Antibody variants against an ABM domain-containing protein from Peronosporaceae

The surface that this antibody Fv covered on its target, an ABM domain-containing protein from Peronosporaceae, spanned helices, strands and nearby loops. It combined aliphatic and aromatic side chains with polar and charged ones. All structures and binding outcomes described here came from computational prediction, and none was measured in a laboratory.

Target sequence: MVYTIVVNLHAKDGKDVEEQLRVKLAEASQTYSKDAGVIGWHPMQNTSDARKWTIIERYDQESSVVHHRENPEYKAFAGALIALLENGQESLDVHQFKEL

Starting antibody: VH: QVQLVQSGAEVKKPGASVKVSCKASGYTGTKRYLHWVRQAPGQGLEWMGWIRPSDGETNYAQKVQGRVTMTADTSTSTAYMDLRSLRSDDTAVYYCARLNVEYNELVWGQGTTVTVSS VL: DIVMTQTPLSLSVTPGQPASISCKSSQSQLSFIALFQYYWYLQKPGQPPQLLIYEVSERFSGVPDRFSGSGSGTDFTLKISRVEAEDVGIYYCMQLFNKVVTFGQGTKVEIK

Folding the sequences together gives this model.
């Protein structure tokens, strides 16, 4: 059963922040899309608000999410990403789904 | 360093309303969320909701939905929690708290005692 | 809605003996960071709660090393290796998820 995570985030203002976030998310997408248990890892920028981003993460099972999240490389990425957000972790919404 | 200073104790009758204030000193961060938490005598902590002062967006706990209004005045760095149709089981210490950026831990005001009695 | 369940709700401890408090969440929640946003607070009489543990197991600045946190998934534990008189109060676990704060019922720790 595919396990899907939807992450919504709200970045700090500024062109430099937008550029850093774009680079970090693109690199993460390339890296994590190839990890075992990851079906897809798709960052997206809102077309109406450049400071809003969404990540769709698709995993082959729930335990693959936990394993991925506990990787030290992922922890470093997540920390760097949060530093670019308007209100740190308060600017993240995380929703979990079982795909039909 | 942000400190949260709340208004003084209140004594109310059932059916009245109470408005508790919470002033942020040393920082006017209107972009940060402010939470309200209450604690009845001898009871646990109960989250009531949050307000984002910058635009007035709110999220209320279901137990108090419909009786609570949270507002903020960014020009005075003061938030308010208005609880209406008071009942005796609304007797509690009311805390404002905000999440600190570093660990998202709560930083608490000193508390405001509200007593509802006939 | 998420429910946080603490056990026990009351604990009488001989000074110098260990204490253990359990907290169980009604559902598994994954933060964007791999570490869950779970906290332990101590509330002494007449005071607001004070932080002991953040990120499941990290001691807050100034918290003695006799306090330790552990857990994963839905099950979390606070341990006090040697209870002292100053540790008396009510202990709360807390979860933060999508800006919603959920507390456990509290565990009263007292000296017998």
């Amino acid at each position: 059963m595919v396990y899907t995570i939807v992450v919504n985030l709200h970045a700090k203002d500024g062109k430099d922040v937008e550029e850093q976030l774009r680079v970090k998310l693109a690199e993460a997408s390339q890296t994590y899309s190839k990890d075992a248990g990851v079906i897809g890892w798709h960052p997206m920028q809102n077309t109406s608000d450049a400071r809003k981003w969404t990540i769709i993460e698709r995993y082959d099972q729930e335990s693959s999410v936990v394993h991925h999240r506990e990787n030290p490389e992922y922890k470093a990425f997540a920390g760097a990403l949060i530093a670019l957000l308007e209100n740190g972790q308060e600017s993240l919404d995380v929703h979990q789904f079982k795909e039909l | 360093q942000v400190q949260l200073v709340q208004s003084g104790a209140e004594v109310k009758k059932p059916g009245a309303s109470v408005k508790v204030s919470c002033k942020a000193s040393g920082y006017t961060g209107t972009k940060r969320y402010l939470h309200w938490v209450r604690q009845a005598p001898g009871q646990g902590l109960e989250w009531m909701g949050w307000i984002r002062p910058s635009d007035g967006e709110t999220n209320y706990a279901q137990k108090v939905q419909g009786r609570v209004t949270m507002t903020a005045d960014t020009s005075t760095s003061t938030a308010y929690m208005d609880l209406r149709s008071l009942r005796s089981d609304d007797t509690a210490v009311y805390y404002c708290a905000r999440l600190n950026v570093e660990y998202n831990e709560l930083v608490w005001g000193q508390g405001t005692t509200v007593t509802v009695s006939s | 809605d998420i429910v946080m369940t603490q056990t026990p709700l009351s604990l009488s401890v001989t000074p110098g003996q260990p204490a253990s408090i359990s907290c169980k969440s009604s559902q598994s929640q994954l933060s964007f960071i791999a570490l869950f946003q779970y906290y332990w607070y101590l509330q002494k009489p007449g005071q607001p709660p004070q932080l002991l543990i953040y990120e499941v197991s990290e001691r807050f600045s100034g918290v003695p090393d006799r306090f330790s946190g552990s857990g994963s998934g839905t099950d979390f534990t606070l341990k006090i290796s040697r209870v002292e008189a100053e540790d008396v109060g009510i202990y709360y676990c807390m979860q933060l998820f999508n800006k919603v704060v959920t507390f456990g019922q509290g565990t009263k720790v007292e000296i017998k």

Residues are numbered sequentially along each chain, not by an antibody scheme. At the start, light-chain CDR-L1 laid Phe32 and Ile33 against hydrophobic target residues, while CDR-L3 met target Glu90, Asp93 and Val94. Heavy-chain Lys31 formed a salt bridge with target Glu86. Each mutant was made from the running best, initially this antibody.

The sequence containing light-chain N98Y was predicted to bind the target more loosely. In CDR-L3, Asn98 had packed against target Asp93 and hydrogen-bonded to the backbone of target Val94. The tyrosine mutant could not be placed reliably, so the idea that a bulky ring disrupted this bond is only an inference.

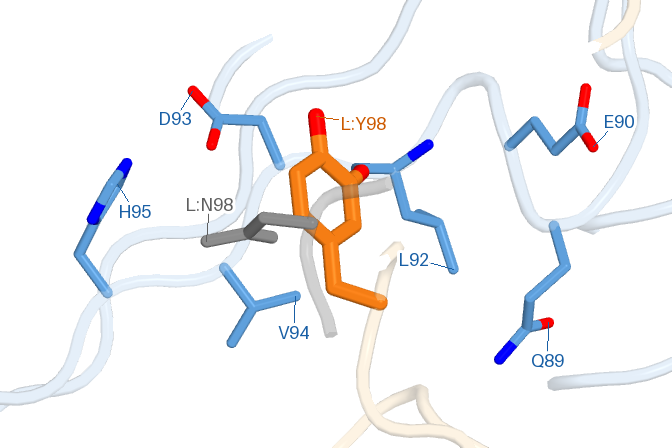
Light-chain N98Y, with the old side chain in gray, the new one in orange, and target residues including Asp93 and Val94 in blue. Each close-up shows one of several predicted models, with close polar atoms joined by dashes; the text follows the consensus of the predictions, so the two can differ.

The pair heavy-chain L99N/light-chain L30F, when placed in the running best, seemed inconsequential for predicted binding and was not kept. In CDR-H3, Leu99 had rested against target Glu90, which asparagine only grazed. In CDR-L1, Leu30 had touched target Val65, whereas phenylalanine also reached target Tyr3, Ile5, Glu62, Val66 and Gln96. A loss and a gain may have cancelled, but neither mutation was tested alone.

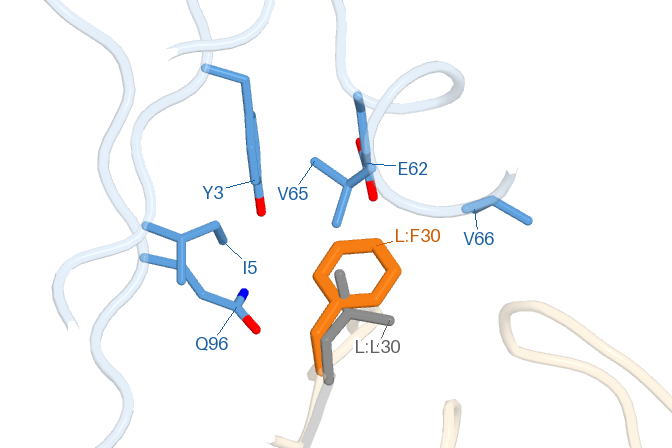
Light-chain L30F with target Tyr3, Ile5, Glu62, Val65, Val66 and Gln96.

Set against the running best, the light-chain N98F mutant was computed to bind more weakly. Its position on the target was uncertain, but a phenylalanine side chain has no donor with which to replace asparagine's hydrogen bond to the target Val94 backbone.

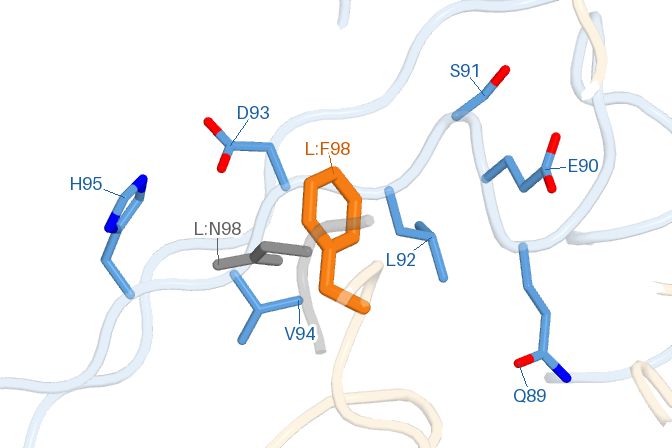
Light-chain N98F beside the target stretch from Gln89 to His95.

The sequence containing light-chain Q29K/N98F bound more loosely in the prediction. Gln29 of CDR-L1 had only brushed target Gln96, and no dependable arrangement emerged for either new residue. Since N98F had been unfavorable alone, it could account for the loss, and the lysine evidently did not rescue it.

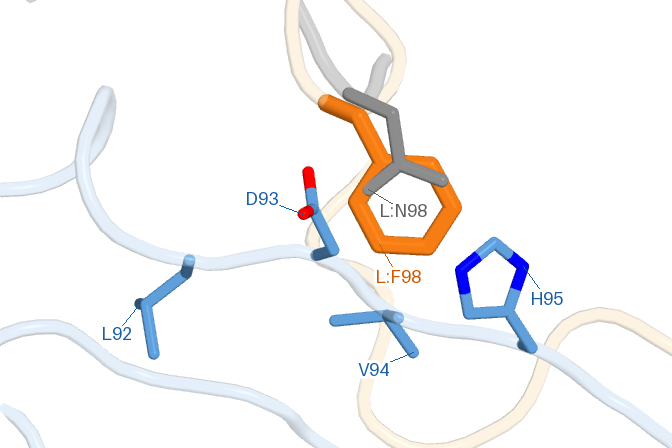
Light-chain N98F, with the mutant laid onto the earlier design's pose, near target Leu92, Asp93, Val94 and His95.

Light-chain N98M, placed in the running best, appeared unfavorable to modelled binding. Again the complex was too uncertain to supply new contacts. Methionine is flexible and has no ring, which suggested that the trouble went beyond aromatic bulk to the loss of the short amide beside target Asp93 and Val94.

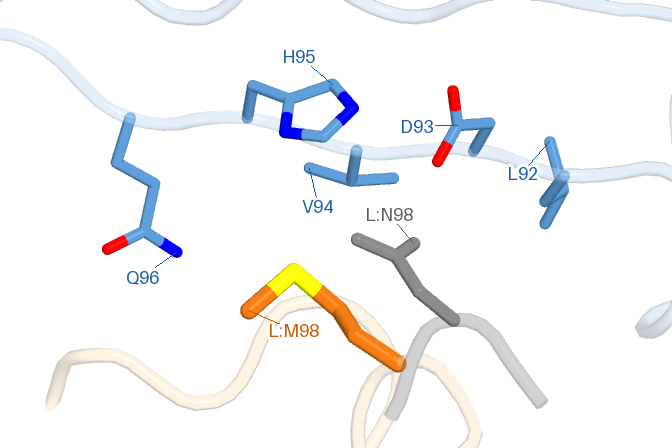
Light-chain N98M beside the target strand from Leu92 to Gln96.

Compared with the running best, the heavy-chain L99Q mutant was predicted to be the weaker binder. Leucine had lain against target Glu90, and the glutamine mutant gave no trustworthy placement. Nonpolar packing may have been useful here, in which case L30F might have masked a cost of the earlier asparagine. The starting antibody remained the running best.

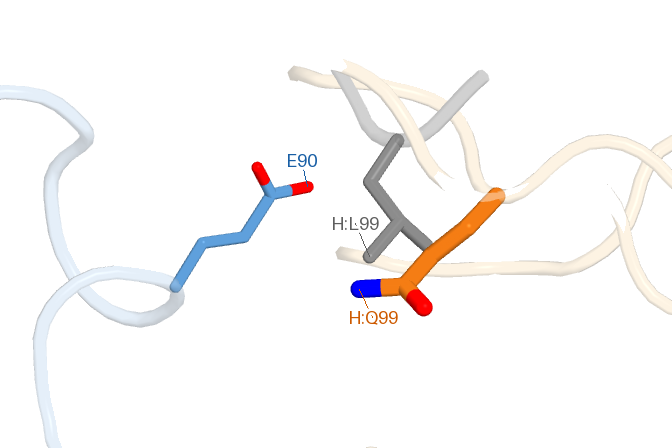
Heavy-chain L99Q with target Glu90.

The sequence containing light-chain I33V was predicted to bind more tightly and became the running best. In CDR-L1, isoleucine had touched target Ile82, whereas valine, one carbon smaller, settled against target Val7, Trp41 and Leu81. Neighboring light-chain Phe32 also shifted: it left target Leu81, gained target Tyr32 and His68, and exchanged a backbone hydrogen bond to target Tyr74 for one to Glu57. The smaller side chain probably let the loop seat differently against the target's strands.

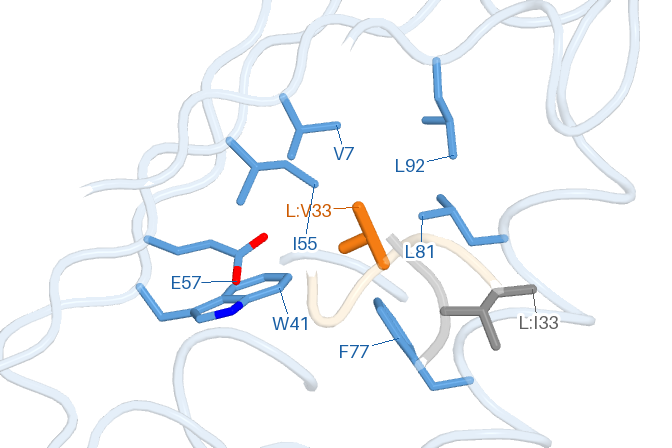
Light-chain I33V, with the old binder laid onto the new pose, among target residues including Val7, Trp41, Ile55 and Leu81.

Light-chain F36E, added to the running best, seemed highly favorable to predicted binding and was carried forward. This CDR-L1 phenylalanine had leaned on target Arg69. Glutamate preserved that packing and added a salt bridge, so complementary charge was the likely source of the large gain. Elsewhere, light-chain Gln27 gained a hydrogen bond to target Gln96, and light-chain Leu30 traded packing against target Tyr3, Glu62 and Gln96 for Arg69.

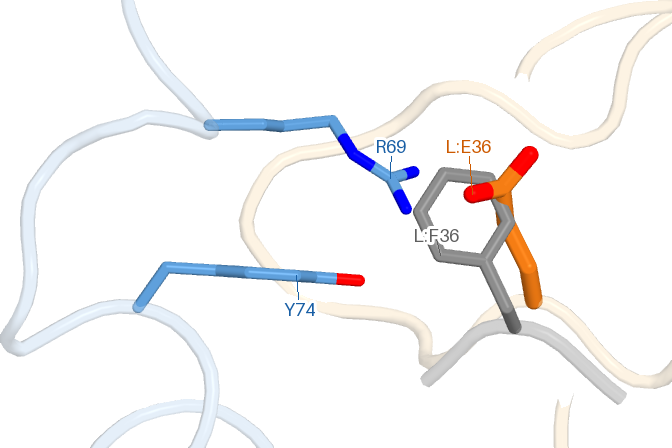
Light-chain F36E with target Arg69 and Tyr74.

Against this running best, the light-chain F32S mutant was computed to bind more weakly. The ring had nestled among target Tyr32, His68, Arg69, Asn71, Tyr74 and Phe77. Serine hydrogen-bonded to target Trp41 and Glu57 but retained only the His68 packing. Light-chain Leu35 and Gln37 also lost contacts with target Lys75 and Gln89, respectively. The new polar bonds apparently could not repay the loss of a ring in a largely aromatic pocket.

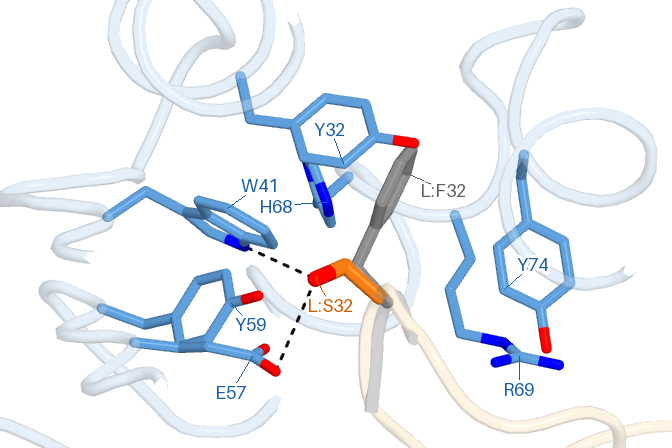
Light-chain F32S among target residues including Tyr32, Trp41, Glu57, His68 and Tyr74.

The sequence containing heavy-chain Y33R/light-chain K99N bound more tightly in the prediction, and both mutations joined the running best. In CDR-H1, Tyr33 had simply packed against target Glu90, while arginine added hydrogen bonds and a salt bridge to it. In CDR-L3, asparagine kept lysine's packing against target Glu90 and its hydrogen bond to that residue's backbone, but gave up a salt bridge with target Asp93. Because the mutations arrived together, neither could be credited alone.

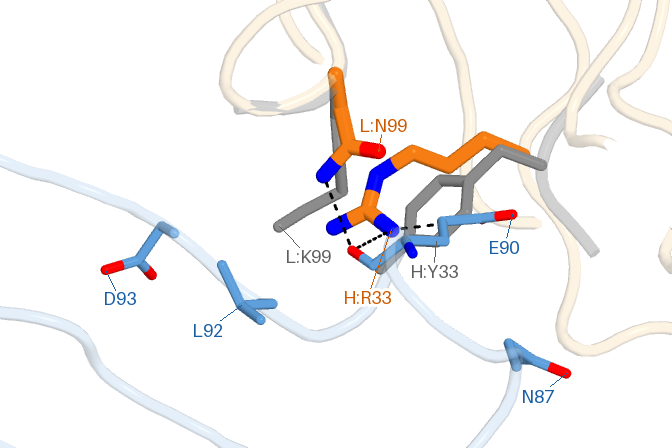
Heavy-chain Y33R/light-chain K99N with target Asn87, Glu90, Leu92 and Asp93.

Heavy-chain R33L, when placed in the running best, appeared inconsequential for computed binding, so arginine stayed. Leucine lost the salt bridge with target Glu90 while retaining the packing and a backbone hydrogen bond. This suggested that the positive charge was dispensable, and that the preceding gain might have come from removing tyrosine or from light-chain K99N.

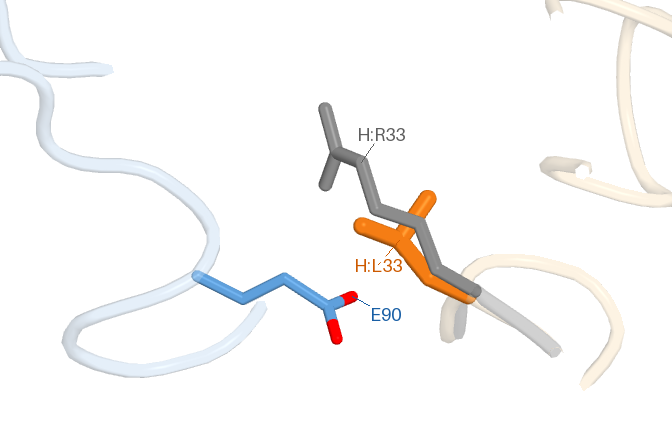
Heavy-chain R33L with target Glu90.

The light-chain Q27H mutant and the running best were predicted to bind about equally, and glutamine was retained. Both side chains can donate and accept hydrogen bonds, and each linked CDR-L1 to target Gln96. Light-chain Ser31 lost its backbone hydrogen bond to target Arg69 without an evident cost.

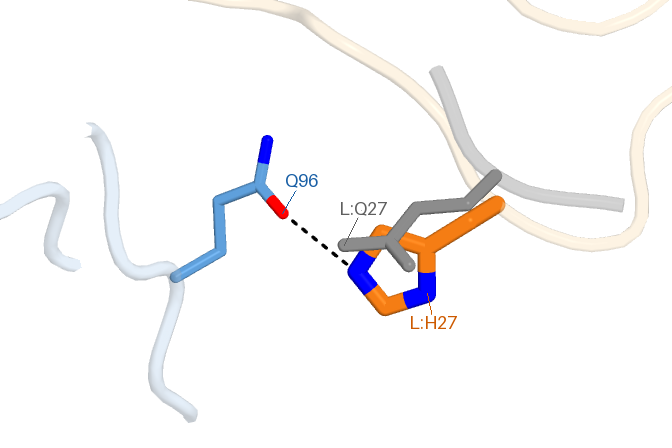
Light-chain Q27H with target Gln96.

The sequence containing light-chain N98D was predicted to bind far more loosely. Aspartate has nearly the shape of asparagine, but it lost the hydrogen bond to the target Val94 backbone and put a negative charge beside target Asp93. Light-chain Ser31 and Asn99 also lost their packing against target Val94 and Glu90, respectively. With size almost unchanged, repulsion and the missing donor were the likely causes.

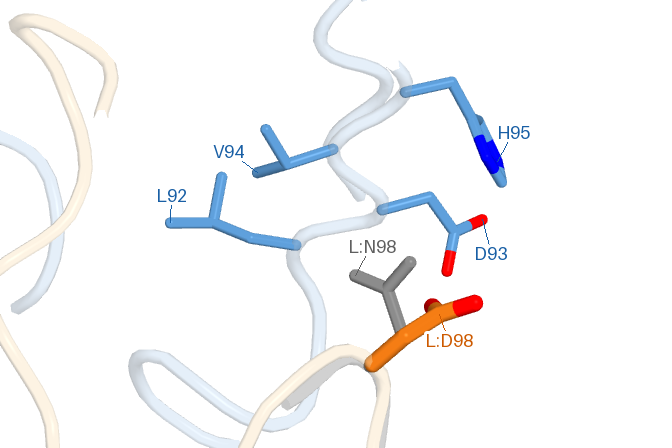
Light-chain N98D with target Leu92, Asp93, Val94 and His95.

Introducing light-chain E55M into the running best seemed to make little difference to modelled binding, and it was not adopted. The CDR-L2 glutamate had scarcely reached target Lys75, and methionine found no consistent partner, as might be expected at the fringe of an interface.

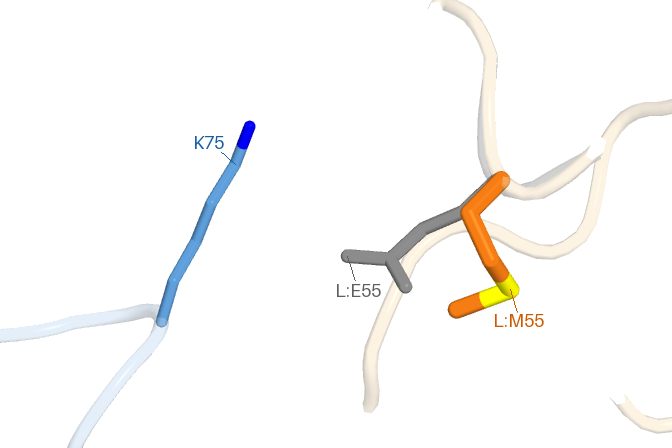
Light-chain E55M with target Lys75.

Relative to the running best, the light-chain S31D mutant was computed to bind more weakly. Ser31 of CDR-L1 had hydrogen-bonded to target Glu57 and touched target Val94. Aspartate kept the backbone hydrogen bond to target Arg69 and added packing against target Ile5 and Val7, but it brought its negative charge close to Glu57. Replacing a hydrogen bond with repulsion probably outweighed the extra packing.

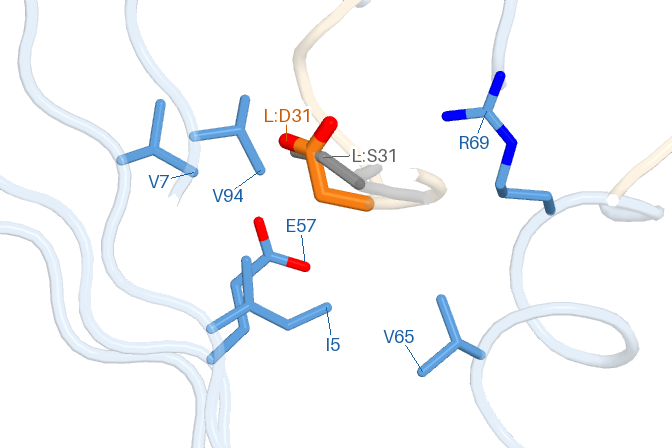
Light-chain S31D among target residues including Ile5, Val7, Glu57, Arg69 and Val94.

The sequence containing heavy-chain N104P/light-chain Q27H bound with essentially unchanged predicted tightness and was set aside. Neither asparagine nor proline at this CDR-H3 position held a lasting contact with the target, and histidine again preserved glutamine's hydrogen bond to target Gln96.

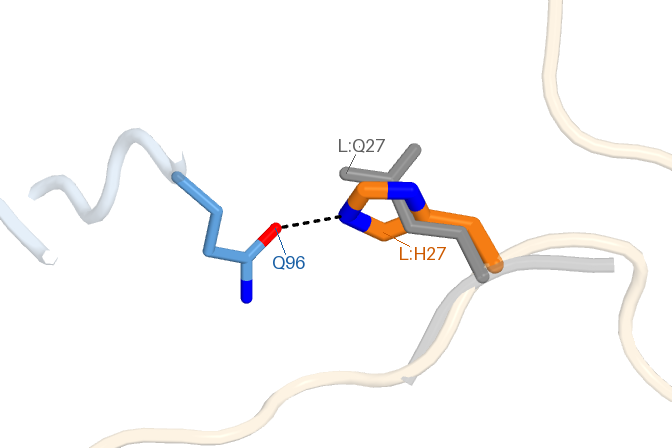
Light-chain Q27H beside target Gln96.

Light-chain S31Y, placed in the running best, appeared strongly unfavorable to predicted binding. Tyrosine gave up serine's bonds to target Glu57 and Arg69, instead hydrogen-bonding to target Glu62 and lying against it and Gln96. Light-chain Gln27 and Ser28 lost their hydrogen bonds to target Gln96, and light-chain Phe32 parted from target Tyr32. The ring was probably too large for serine's site and disturbed the surrounding loop.

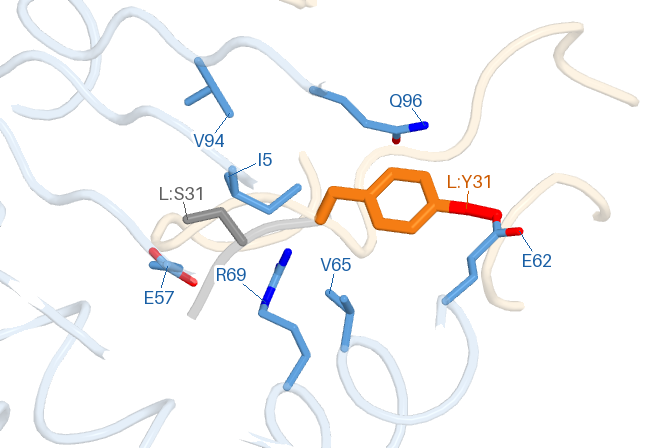
Light-chain S31Y among target residues including Glu57, Glu62, Arg69 and Gln96.

Compared with the running best, the light-chain N98W mutant was predicted to bind far more weakly. Tryptophan touched target Val94 but lacked asparagine's hydrogen bond to that backbone and its packing against target Asp93. Despite some new packing elsewhere, light-chain Ser28, Ser31 and Val33 lost contacts with target Gln96, Val94 and Ile55, respectively, and heavy-chain Lys31 came near the like-charged target Arg51. The bulky indole seemed to have unsettled the interface well beyond its own site.

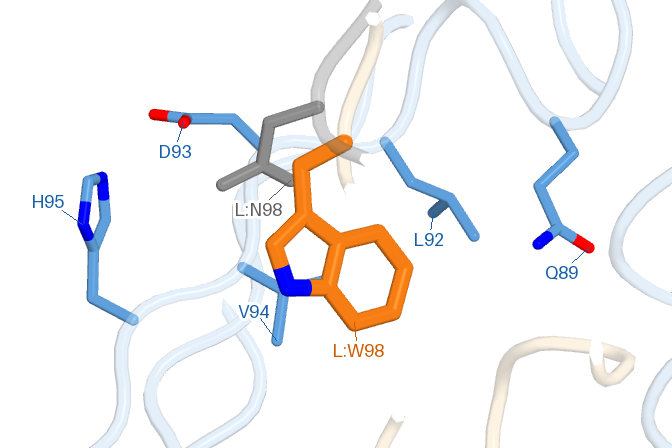
Light-chain N98W with target Gln89, Leu92, Asp93, Val94 and His95.

The best design overall carried heavy-chain Y33R and light-chain I33V/F36E/K99N. It was predicted to bind far better than the starting antibody, and its interface was modelled with confidence.

Final antibody: VH: QVQLVQSGAEVKKPGASVKVSCKASGYTGTKRRLHWVRQAPGQGLEWMGWIRPSDGETNYAQKVQGRVTMTADTSTSTAYMDLRSLRSDDTAVYYCARLNVEYNELVWGQGTTVTVSS VL: DIVMTQTPLSLSVTPGQPASISCKSSQSQLSFVALEQYYWYLQKPGQPPQLLIYEVSERFSGVPDRFSGSGSGTDFTLKISRVEAEDVGIYYCMQLFNNVVTFGQGTKVEIK

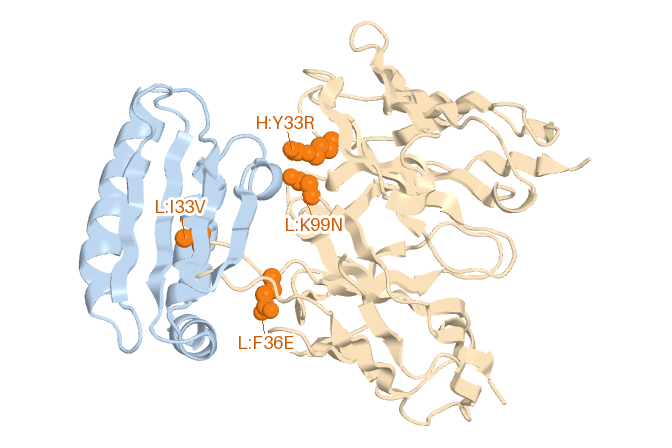
The whole final complex, with the target in pale blue, the antibody in pale orange, and the side chains that differ from the start as orange spheres.

On this target, the predictions favored an interface carried largely by light-chain CDR-L1. They preferred a small, uncharged hydrogen-bonding residue at position 31 beside target Glu57, a phenyl ring at 32 among the target's aromatic residues, a compact valine at 33 against target Val7, Trp41 and Leu81, and a glutamate at 36 opposite target Arg69. In light-chain CDR-L3, they favored Asn98, bonded to the target Val94 backbone, over every replacement tried. Around target Glu90, they supported leucine at heavy-chain 99, and light-chain Asn99 together with either arginine or leucine at heavy-chain 33.

Light-chain positions 27 and 55 and heavy-chain 104 tolerated the mutations tried, without predicted benefit. The predictions argued against acidic side chains facing target Glu57 or Asp93, large side chains at light-chain 31 or 98, and giving up the aromatic packing of light-chain Phe32 for the hydrogen bonds of a small polar residue.